Substitutions in a minibinder against a DUF427 domain-containing protein

The target is a DUF427 domain-containing protein from Phyllobacteriaceae.

Target sequence: MQPLAANSARHPGALTITPFNGTVTVRFSDAIVASTERAKVLHEEGHDPVFYIPFEDIYFDLLEKTNTTRRSPSKGTASYWRVHAVGGSADDFMWAYETPDTPAKAIARHGAFDPDKARIDADPAEDKRHTPHIPE

Starting binder: RRFYFLSEEERRRLIARIFRIALADFRARLRRAGASGGGAISEADFEDFLRDVRRAFPHLDDDYLDLIEKELRAYFAAYLAAR

Computed backbone of the complex, before any changes:
């Protein structure tokens, strides 16, 4: 769900944020914009879940912050970034709540990506975590 | 923009960030291989992954990619030794 939702579910601000156990990778064309083992999932009633990826796991050299902002009643004001890679660009590719409202504090310094523009692959960690043969 | 020279410290941080990103993606591939019952990642699969890395981080100089690949090869060697 993008921050442009003008309405709320029957419980405005009823959202939860939980860690995702696994890897989330975000691509644009052939470029990897982000890949992380520390994504969070934002759940909001009436909306599809959204991955939020920590800034430290994002390849910002492909991204340009723009002047576009959107207000979310439950999360605060989102800033937007455009992506540039070989062969193309896309506006409003990533957003983030740089000073999120209290219910969304856990996604401060995390970015979310438009699924119509980004290829987002989630690979859950299986079965009780770490296999012994994958080095740390 | 990234068309000017980076300081040595800025360069180190960028290389470390890209290495972490590439490594997270590779670890996902390892998990998929183990979980699906398709077996381990082969040396050929790893070389394909390294080619993907070169395409995945545009604007990154080849000497930076060479350092990242060196570290990814060390990681893969540890994976092979552990299985």
């Amino acid at each position: 769900m993008q921050p442009l939702a003008a309405n709320s579910a029957r419980h405005p601000g009823a959202l939860t944020i939980t860690p995702f156990n696994g890897t989330v990778t975000v691509r644009f064309s052939d470029a990897i914009v982000a890949s992380t083992e520390r994504a969070k999932v934002l759940h909001e009633e009436g909306h599809d879940p959204v991955f939020y990826i920590p800034f430290e796991d994002i390849y910002f050299d492909l991204l340009e912050k723009t002047n576009t902002t959107r207000r979310s009643p439950s999360k605060g004001t989102a800033s937007y970034w455009r992506v540039h890679a070989v062969g193309g660009s896309a506006d409003d590719f990533m957003w983030a709540y740089e000073t999120p409202d209290t219910p969304a504090k856990a996604i401060a310094r995390h970015g979310a990506f438009d699924p119509d523009k980004a290829r987002i692959d989630a690979d859950p960690a299986e079965d009780k975590r770490h296999t012994p043969h994958i080095p740390e | 923009r990234r068309f000017y020279f980076l300081s040595e410290e800025e360069r180190r941080r960028l290389i470390a960030r890209i290495f972490r990103i590439a490594l997270a993606d590779f670890r996902a591939r390892l998990r998929r291989a183990g979980a699906s019952g398709g077996g381990a990642i082969s040396e050929a699969d790893f070389e394909d992954f390294l080619r993907d890395v070169r395409r995945a981080f545009p604007h990154l100089d080849d000497d930076y990619l060479d350092l990242i690949e060196k570290e990814l090869r060390a990681y893969f060697a540890a994976y092979l030794a552990a299985r």

All structures and binding changes here are computed, not measured in the lab.

Trial 1 makes Ile21Leu, Pro58Phe and Ala82Ser in the binder. Under these, the predicted interface becomes much weaker, with no reliable binding pose. In the starting design, Ile21 on the first helix rests against target Ser35, Asp57, Ile58 and Tyr59. Loop residue Pro58 fits against target Ala31 and Leu62, while Ala82 only grazes target His133. Reshaping either nonpolar contact could spoil the fit.

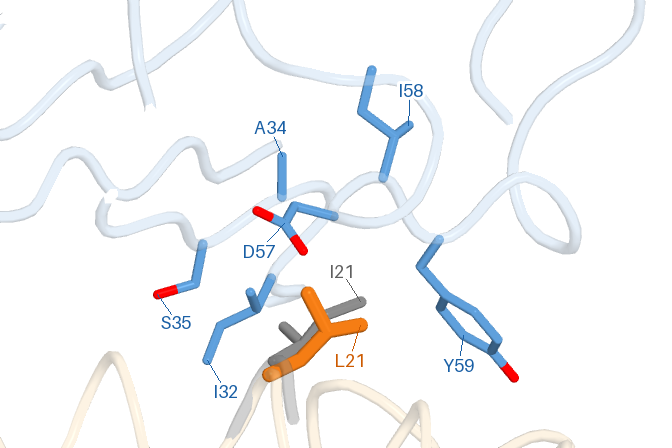
Ile21Leu near target Ser35, Asp57, Ile58 and Tyr59, with the old side chain gray, the new one orange and target residues blue. Throughout, dashed lines are the polar contacts of just the one model drawn; some don't hold up in repeat predictions, and the text doesn't count them.

Trial 2 pairs Arg20His with Ala24Thr and, compared with the working design, is predicted to reduce affinity sharply. No dependable pose emerges. Arg20 forms a salt bridge with target Asp57 and a hydrogen bond to the target's Glu56 backbone, which a shorter, mostly neutral histidine may not manage. Ala24 sits against target Ser35 and Thr36, where branched threonine may be crowded.

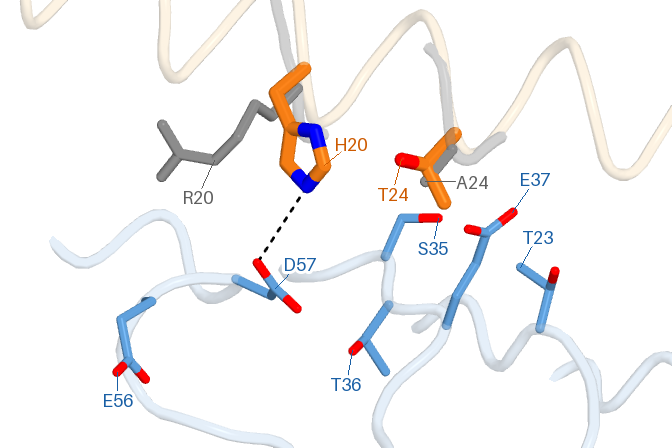
Arg20His and Ala24Thr near target Ser35, Thr36, Glu56 and Asp57.

Trial 3 introduces Pro58Leu and Tyr75Ile. Put simply, the modelled binder sticks far less tightly, and its placement becomes uncertain. Tyr75, on the third helix, lies against target Pro135 and hydrogen-bonds to its backbone, a bond the isoleucine side chain cannot make. Leucine at 58 also gives up proline's restraint on the loop.

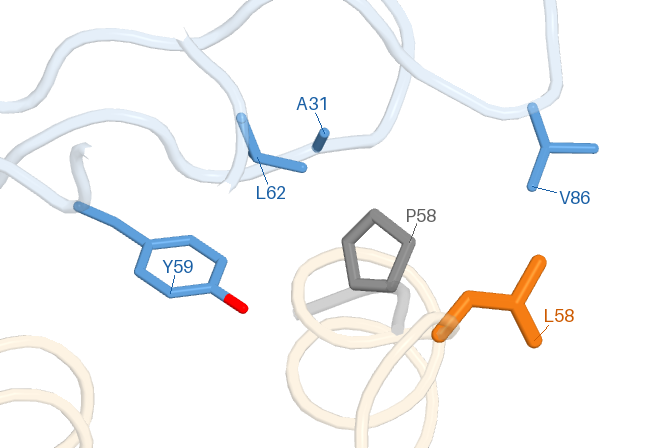
Pro58Leu near target Ala31, Tyr59 and Leu62.

Trial 4 tests Leu60Asp and Tyr79Ser. Per the model, they probably lower affinity greatly, leaving no credible pose. Serine removes the aromatic ring that covers target Pro135. Leu60 only brushes target Tyr59, so any harm from aspartate may come through the binder's own loop.

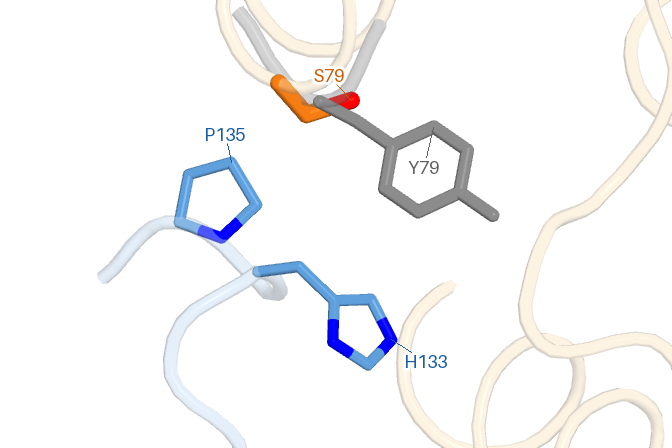
Tyr79Ser, laid onto the earlier design's pose, near target His133 and Pro135.

Trial 5 combines Arg55Phe, Pro58Tyr and Ala78Leu. The predicted interface becomes far weaker, and the binder cannot be placed with confidence. Arg55 only skims target Asp30 and Ala31, as Ala78 does target Pro135. Every variant so far with a larger residue at 58 has fared badly, suggesting that proline suits this spot, though it never changes alone.

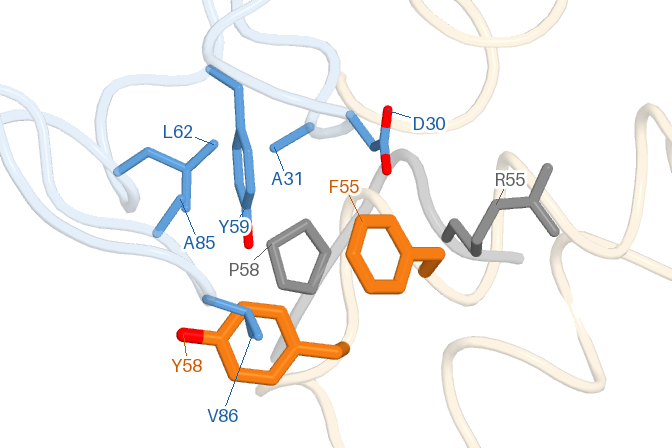
Arg55Phe and Pro58Tyr near target Asp30, Ala31, Tyr59 and Leu62.

Trial 6, Leu60Phe with Tyr75Pro, is predicted to reduce affinity steeply and yields no trustworthy pose. Leu60 has little target contact to lose. Proline at 75, like isoleucine, lacks the hydroxyl that reaches target Pro135, and it may also kink the helix.

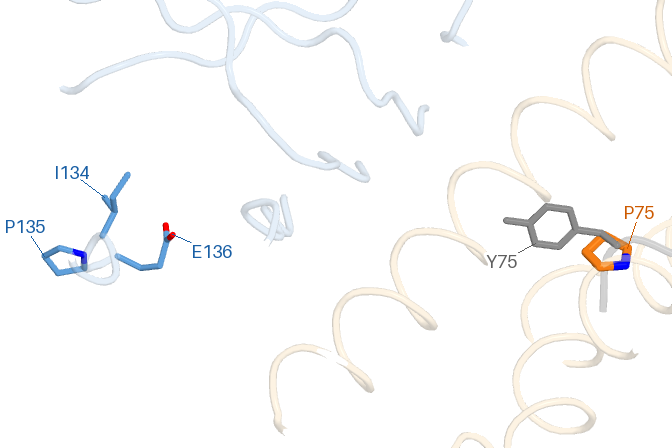
Tyr75Pro near target Ile134, Pro135 and Glu136.

Trial 7 makes Arg17Gly and Ala82Arg. The binder is expected to stick much less tightly, with no settled pose. Arg17 hydrogen-bonds to the target backbone at Phe55 and Ile58, and glycine has no side chain to do so. That loss seems a likelier cause than the change at peripheral Ala82.

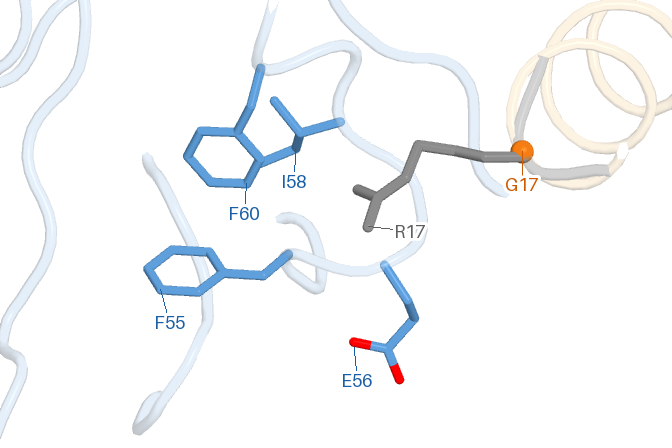
Arg17Gly, laid onto the earlier design's pose, near target Phe55, Glu56 and Ile58.

Trial 8 brings Phe57Glu and Tyr79Asp. Per the model, affinity probably falls a long way, and the pose is unresolved. Phe57 lies against target Ile32 and Tyr59, and Tyr79 against target Pro135. Acids are poor partners for these largely nonpolar surfaces, and the target already carries many acidic residues.

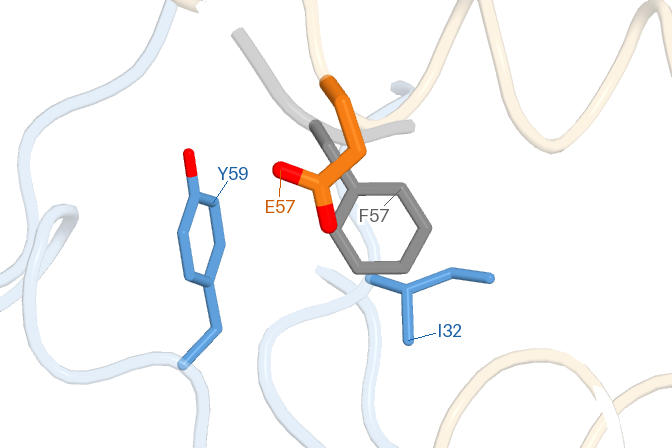
Phe57Glu, laid onto the earlier design's pose, near target Ile32 and Tyr59.

Trial 9 makes Arg32Lys and His59Gly. Under these, the predicted interface becomes stronger, and this variant becomes the working design. Lys32 keeps arginine's packing and salt bridge with target Asp123. Glycine sheds faint contacts with target Asp61, Leu62 and His84, and binder Arg31 gains contact with target Ile134. Glycine may relax the loop, but the contacts offer no clear explanation.

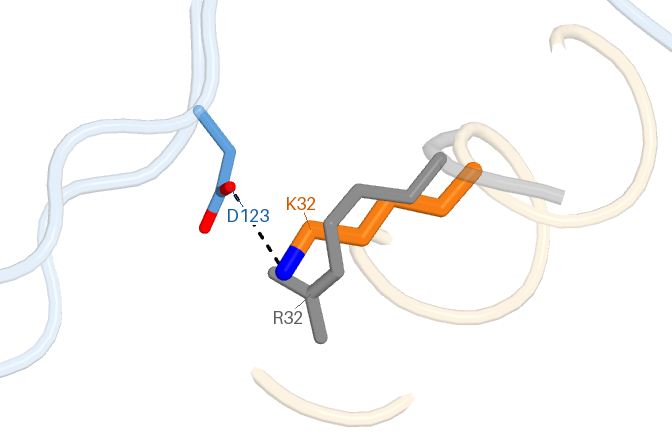
Arg32Lys beside target Asp123.

Trial 10, with Arg27Glu, Ala56Leu and Tyr79Arg, is predicted to reduce affinity heavily and gives no convincing pose. Binder Arg27 forms salt bridges with target Glu37 and Glu136, so reversing its charge probably turns attraction into repulsion. Ala56 shares a backbone hydrogen bond with target Ile32, which leucine could retain, while position 79 again loses its ring over target Pro135.

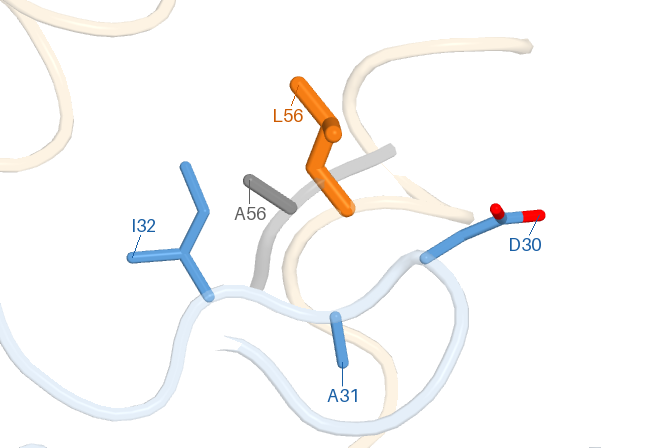
Ala56Leu near target Asp30, Ala31 and Ile32.

Trial 11 introduces Leu14His and Asp25Tyr. In the prediction, the binder sticks less tightly. His14 turns a faint contact into a hydrogen bond with target Asp61. Tyr25 keeps the backbone bond to target Ser35 and rests on target Ile32, but trades aspartate's salt bridge with target Arg27 for a hydrogen bond. Binder Arg27 also lets go of target Ile134 and Pro135. These losses apparently outweigh the gains.

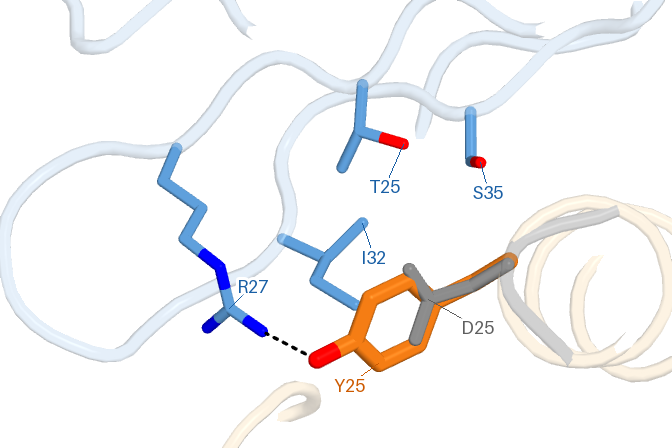
Asp25Tyr near target Thr25, Arg27, Ile32 and Ser35.

Trial 12 combines Arg2Lys, Ala35Arg and Phe49Tyr. Per the model, they probably boost affinity, and all are carried forward. Ala35 hardly reaches target His130, whereas Arg35 forms a salt bridge with target Asp123, as Lys32 loses its own. Binder Ala78 now settles against target Pro135. Lys2 only grazes target Asp61, and position 49 stays off the interface. Arg35 is a plausible contributor, but is not tested alone.

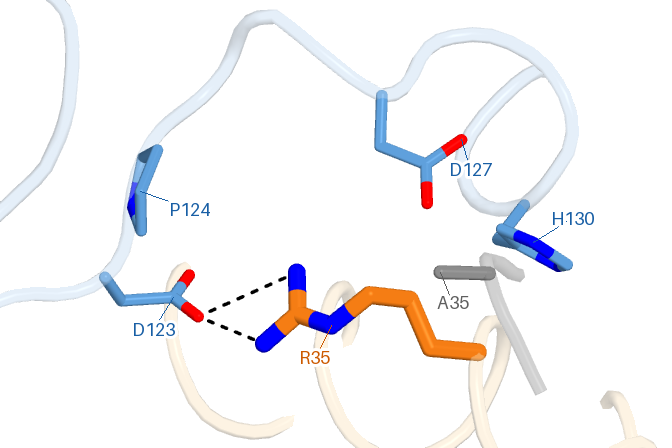
Ala35Arg near target Asp123, Pro124, Asp127 and His130.

Trial 13 tests Ile18Phe and Phe57Met. The computed interface becomes much weaker. Phe18 contacts target Tyr59 as isoleucine does, but Met57 loses target Ile32 and scarcely reaches Tyr59. Binder Ile21 also slips off target Ile58. Together with the glutamate variant, this suggests that position 57 benefits from a broad aromatic ring.

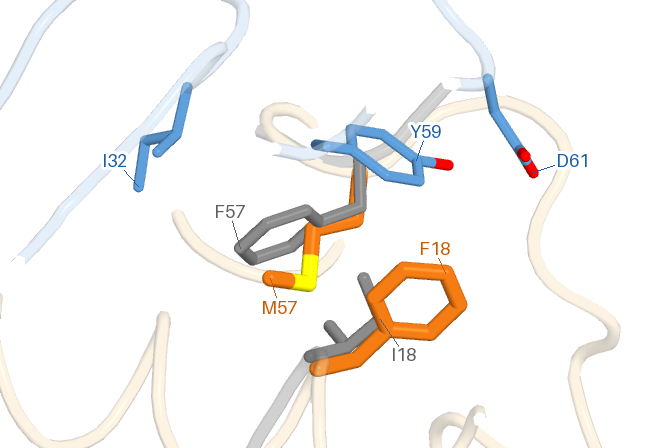
Ile18Phe and Phe57Met near target Ile32, Tyr59 and Asp61.

Trial 14, with Lys2Tyr, Arg17Lys and Arg27Leu, is predicted to reduce affinity. Tyr2 has no lasting target contact, while Lys17 still bonds to the target backbone. Leu27 touches target Glu37 but loses the salt bridge and the contacts with target Ile134 and Pro135. Binder Leu30 and Arg31 also leave Ile134, and Tyr75 loses its bond to Pro135, suggesting that binder Arg27 helps hold the target's C-terminal tail.

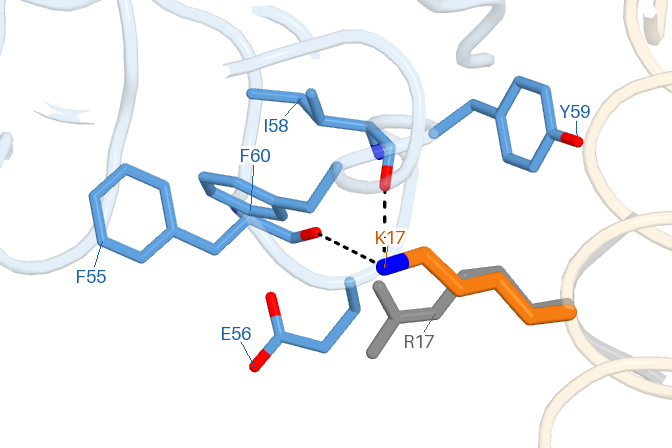
Arg17Lys near target Phe55, Glu56 and Ile58.

Trial 15 makes Leu30Met and Tyr75Ala. Put simply, the modelled binder holds on less tightly. Met30 fails to keep leucine's contact with target Ile134, and Ala75 no longer reaches target Pro135. Binder Arg27 loses its hold on both, so a loosened tail is again a likely cause.

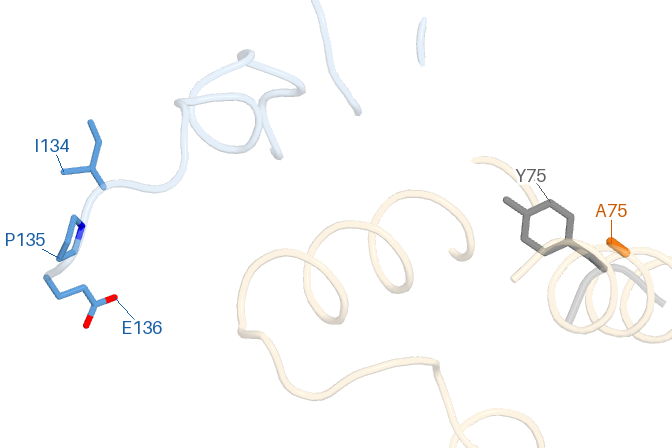
Tyr75Ala near target Ile134, Pro135 and Glu136.

Trial 16 pairs Leu30Phe with Arg35Lys. Per the model, affinity probably drops markedly. Lys35 keeps the salt bridge to target Asp123, adds another to target Glu126, and bonds to the target's Pro124 backbone. Yet Phe30 and binder Arg31 both lose target Ile134. The added polar contacts seem not to make up for the lost packing.

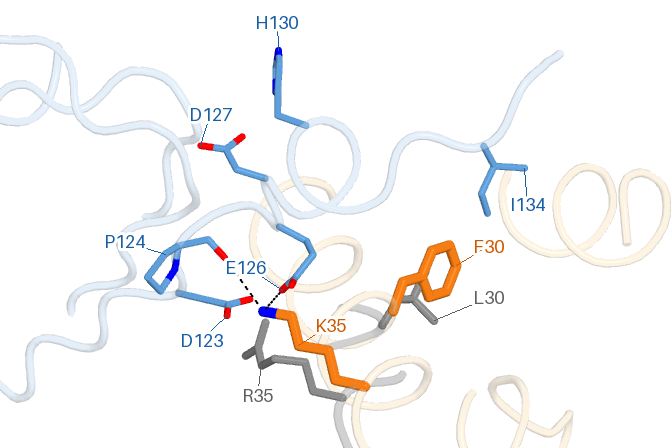
Leu30Phe and Arg35Lys near target Asp123, Pro124, Glu126 and Ile134.

Trial 17 introduces Arg31Asn and Ala56Leu. Under these, the predicted interface becomes far weaker. Arg31 hydrogen-bonds to target Thr23, forms salt bridges with target Glu37 and Asp123, and lies along target Thr131 and Ile134. Short, neutral Asn31 merely brushes target Glu126, and binder Arg27 loses the tail. Leu56 preserves alanine's contacts with target Ile32, which points toward position 31.

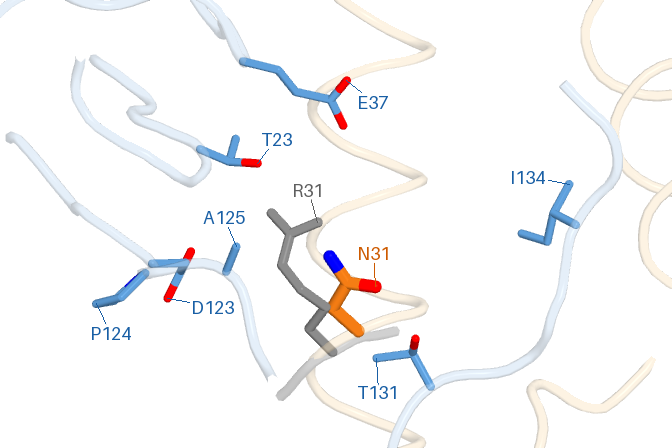
Arg31Asn near target Thr23, Glu37, Asp123 and Ile134.

Trial 18, Ala28Ser with Asp52Tyr, is predicted to enhance affinity, and both are kept. Ser28 retains alanine's fit against target Thr23 and Asp123 while its hydroxyl bonds to Asp123. On the second helix, Asp52 has no steady target contact, but Tyr52 rests on target Asp30 and Ile32 and hydrogen-bonds to target Arg27 and the Asp30 backbone. Salt bridges also appear from binder Lys32 to target Asp121 and from binder Arg55 to target Asp30. Either substitution, or both, may account for the gain.

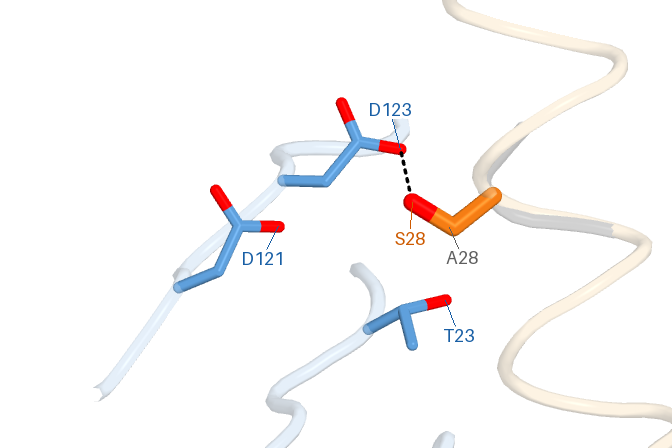
Ala28Ser near target Thr23, Asp121 and Asp123.

Trial 19 makes Phe3Met and Pro58Gly. The binder is expected to stick less tightly. Met3 loses phenylalanine's contact with target Asp61. Gly58 loses proline's packing on target Ala31 and Leu62 and its backbone bond to target Tyr59, while binder Arg27 and Leu30 release the tail. With smaller and larger replacements alike faring worse, proline's shape and rigidity may both matter.

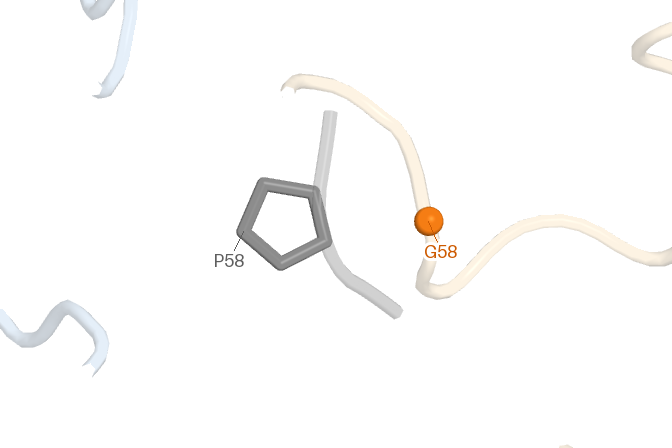
Pro58Gly, with the old binder laid onto the new pose and no target residue close enough to draw.

The best design overall comes from trial 18 and carries Arg2Lys, Ala28Ser, Arg32Lys, Ala35Arg, Phe49Tyr, Asp52Tyr and His59Gly. Its interface is confidently modelled and predicted to be far stronger than at the start.

Final binder: RKFYFLSEEERRRLIARIFRIALADFRSRLRKAGRSGGGAISEADFEDYLRYVRRAFPGLDDDYLDLIEKELRAYFAAYLAAR

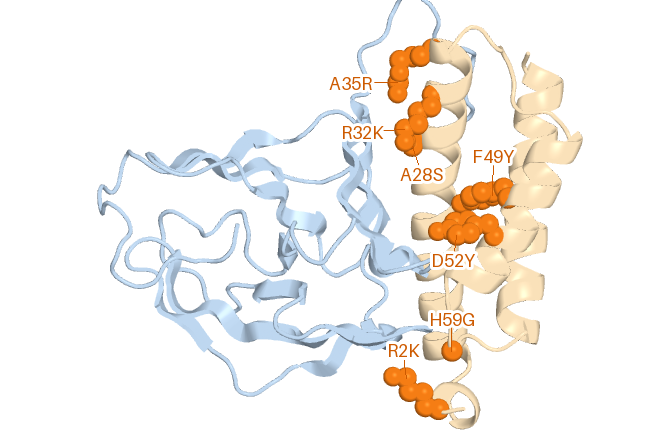
The whole final complex, with the target pale blue, the binder pale orange and side chains that differ from the start as orange spheres.

Since substitutions come in groups, preferences at single positions are inferences. The predictions favor a first helix with long, positive side chains: binder 17 and 20 for the target's Glu56 to Ile58 loop, 27 and 31 for target Glu37, and 32 and 35 for target Asp121 and Asp123. They favor small residues at binder 24 and 28, and aspartate at 25 opposite target Arg27. Binder Ile21, Tyr52, Phe57 and Pro58 supply close packing around target Ile32 and Tyr59, while binder Leu30, Tyr75 and Tyr79 cover target Ile134 and Pro135. The predictions disfavor acids against these nonpolar patches, loss of charge at binder 27 or 31, replacement of Pro58, and extra polar contacts that come at the expense of the hold on the target's tail.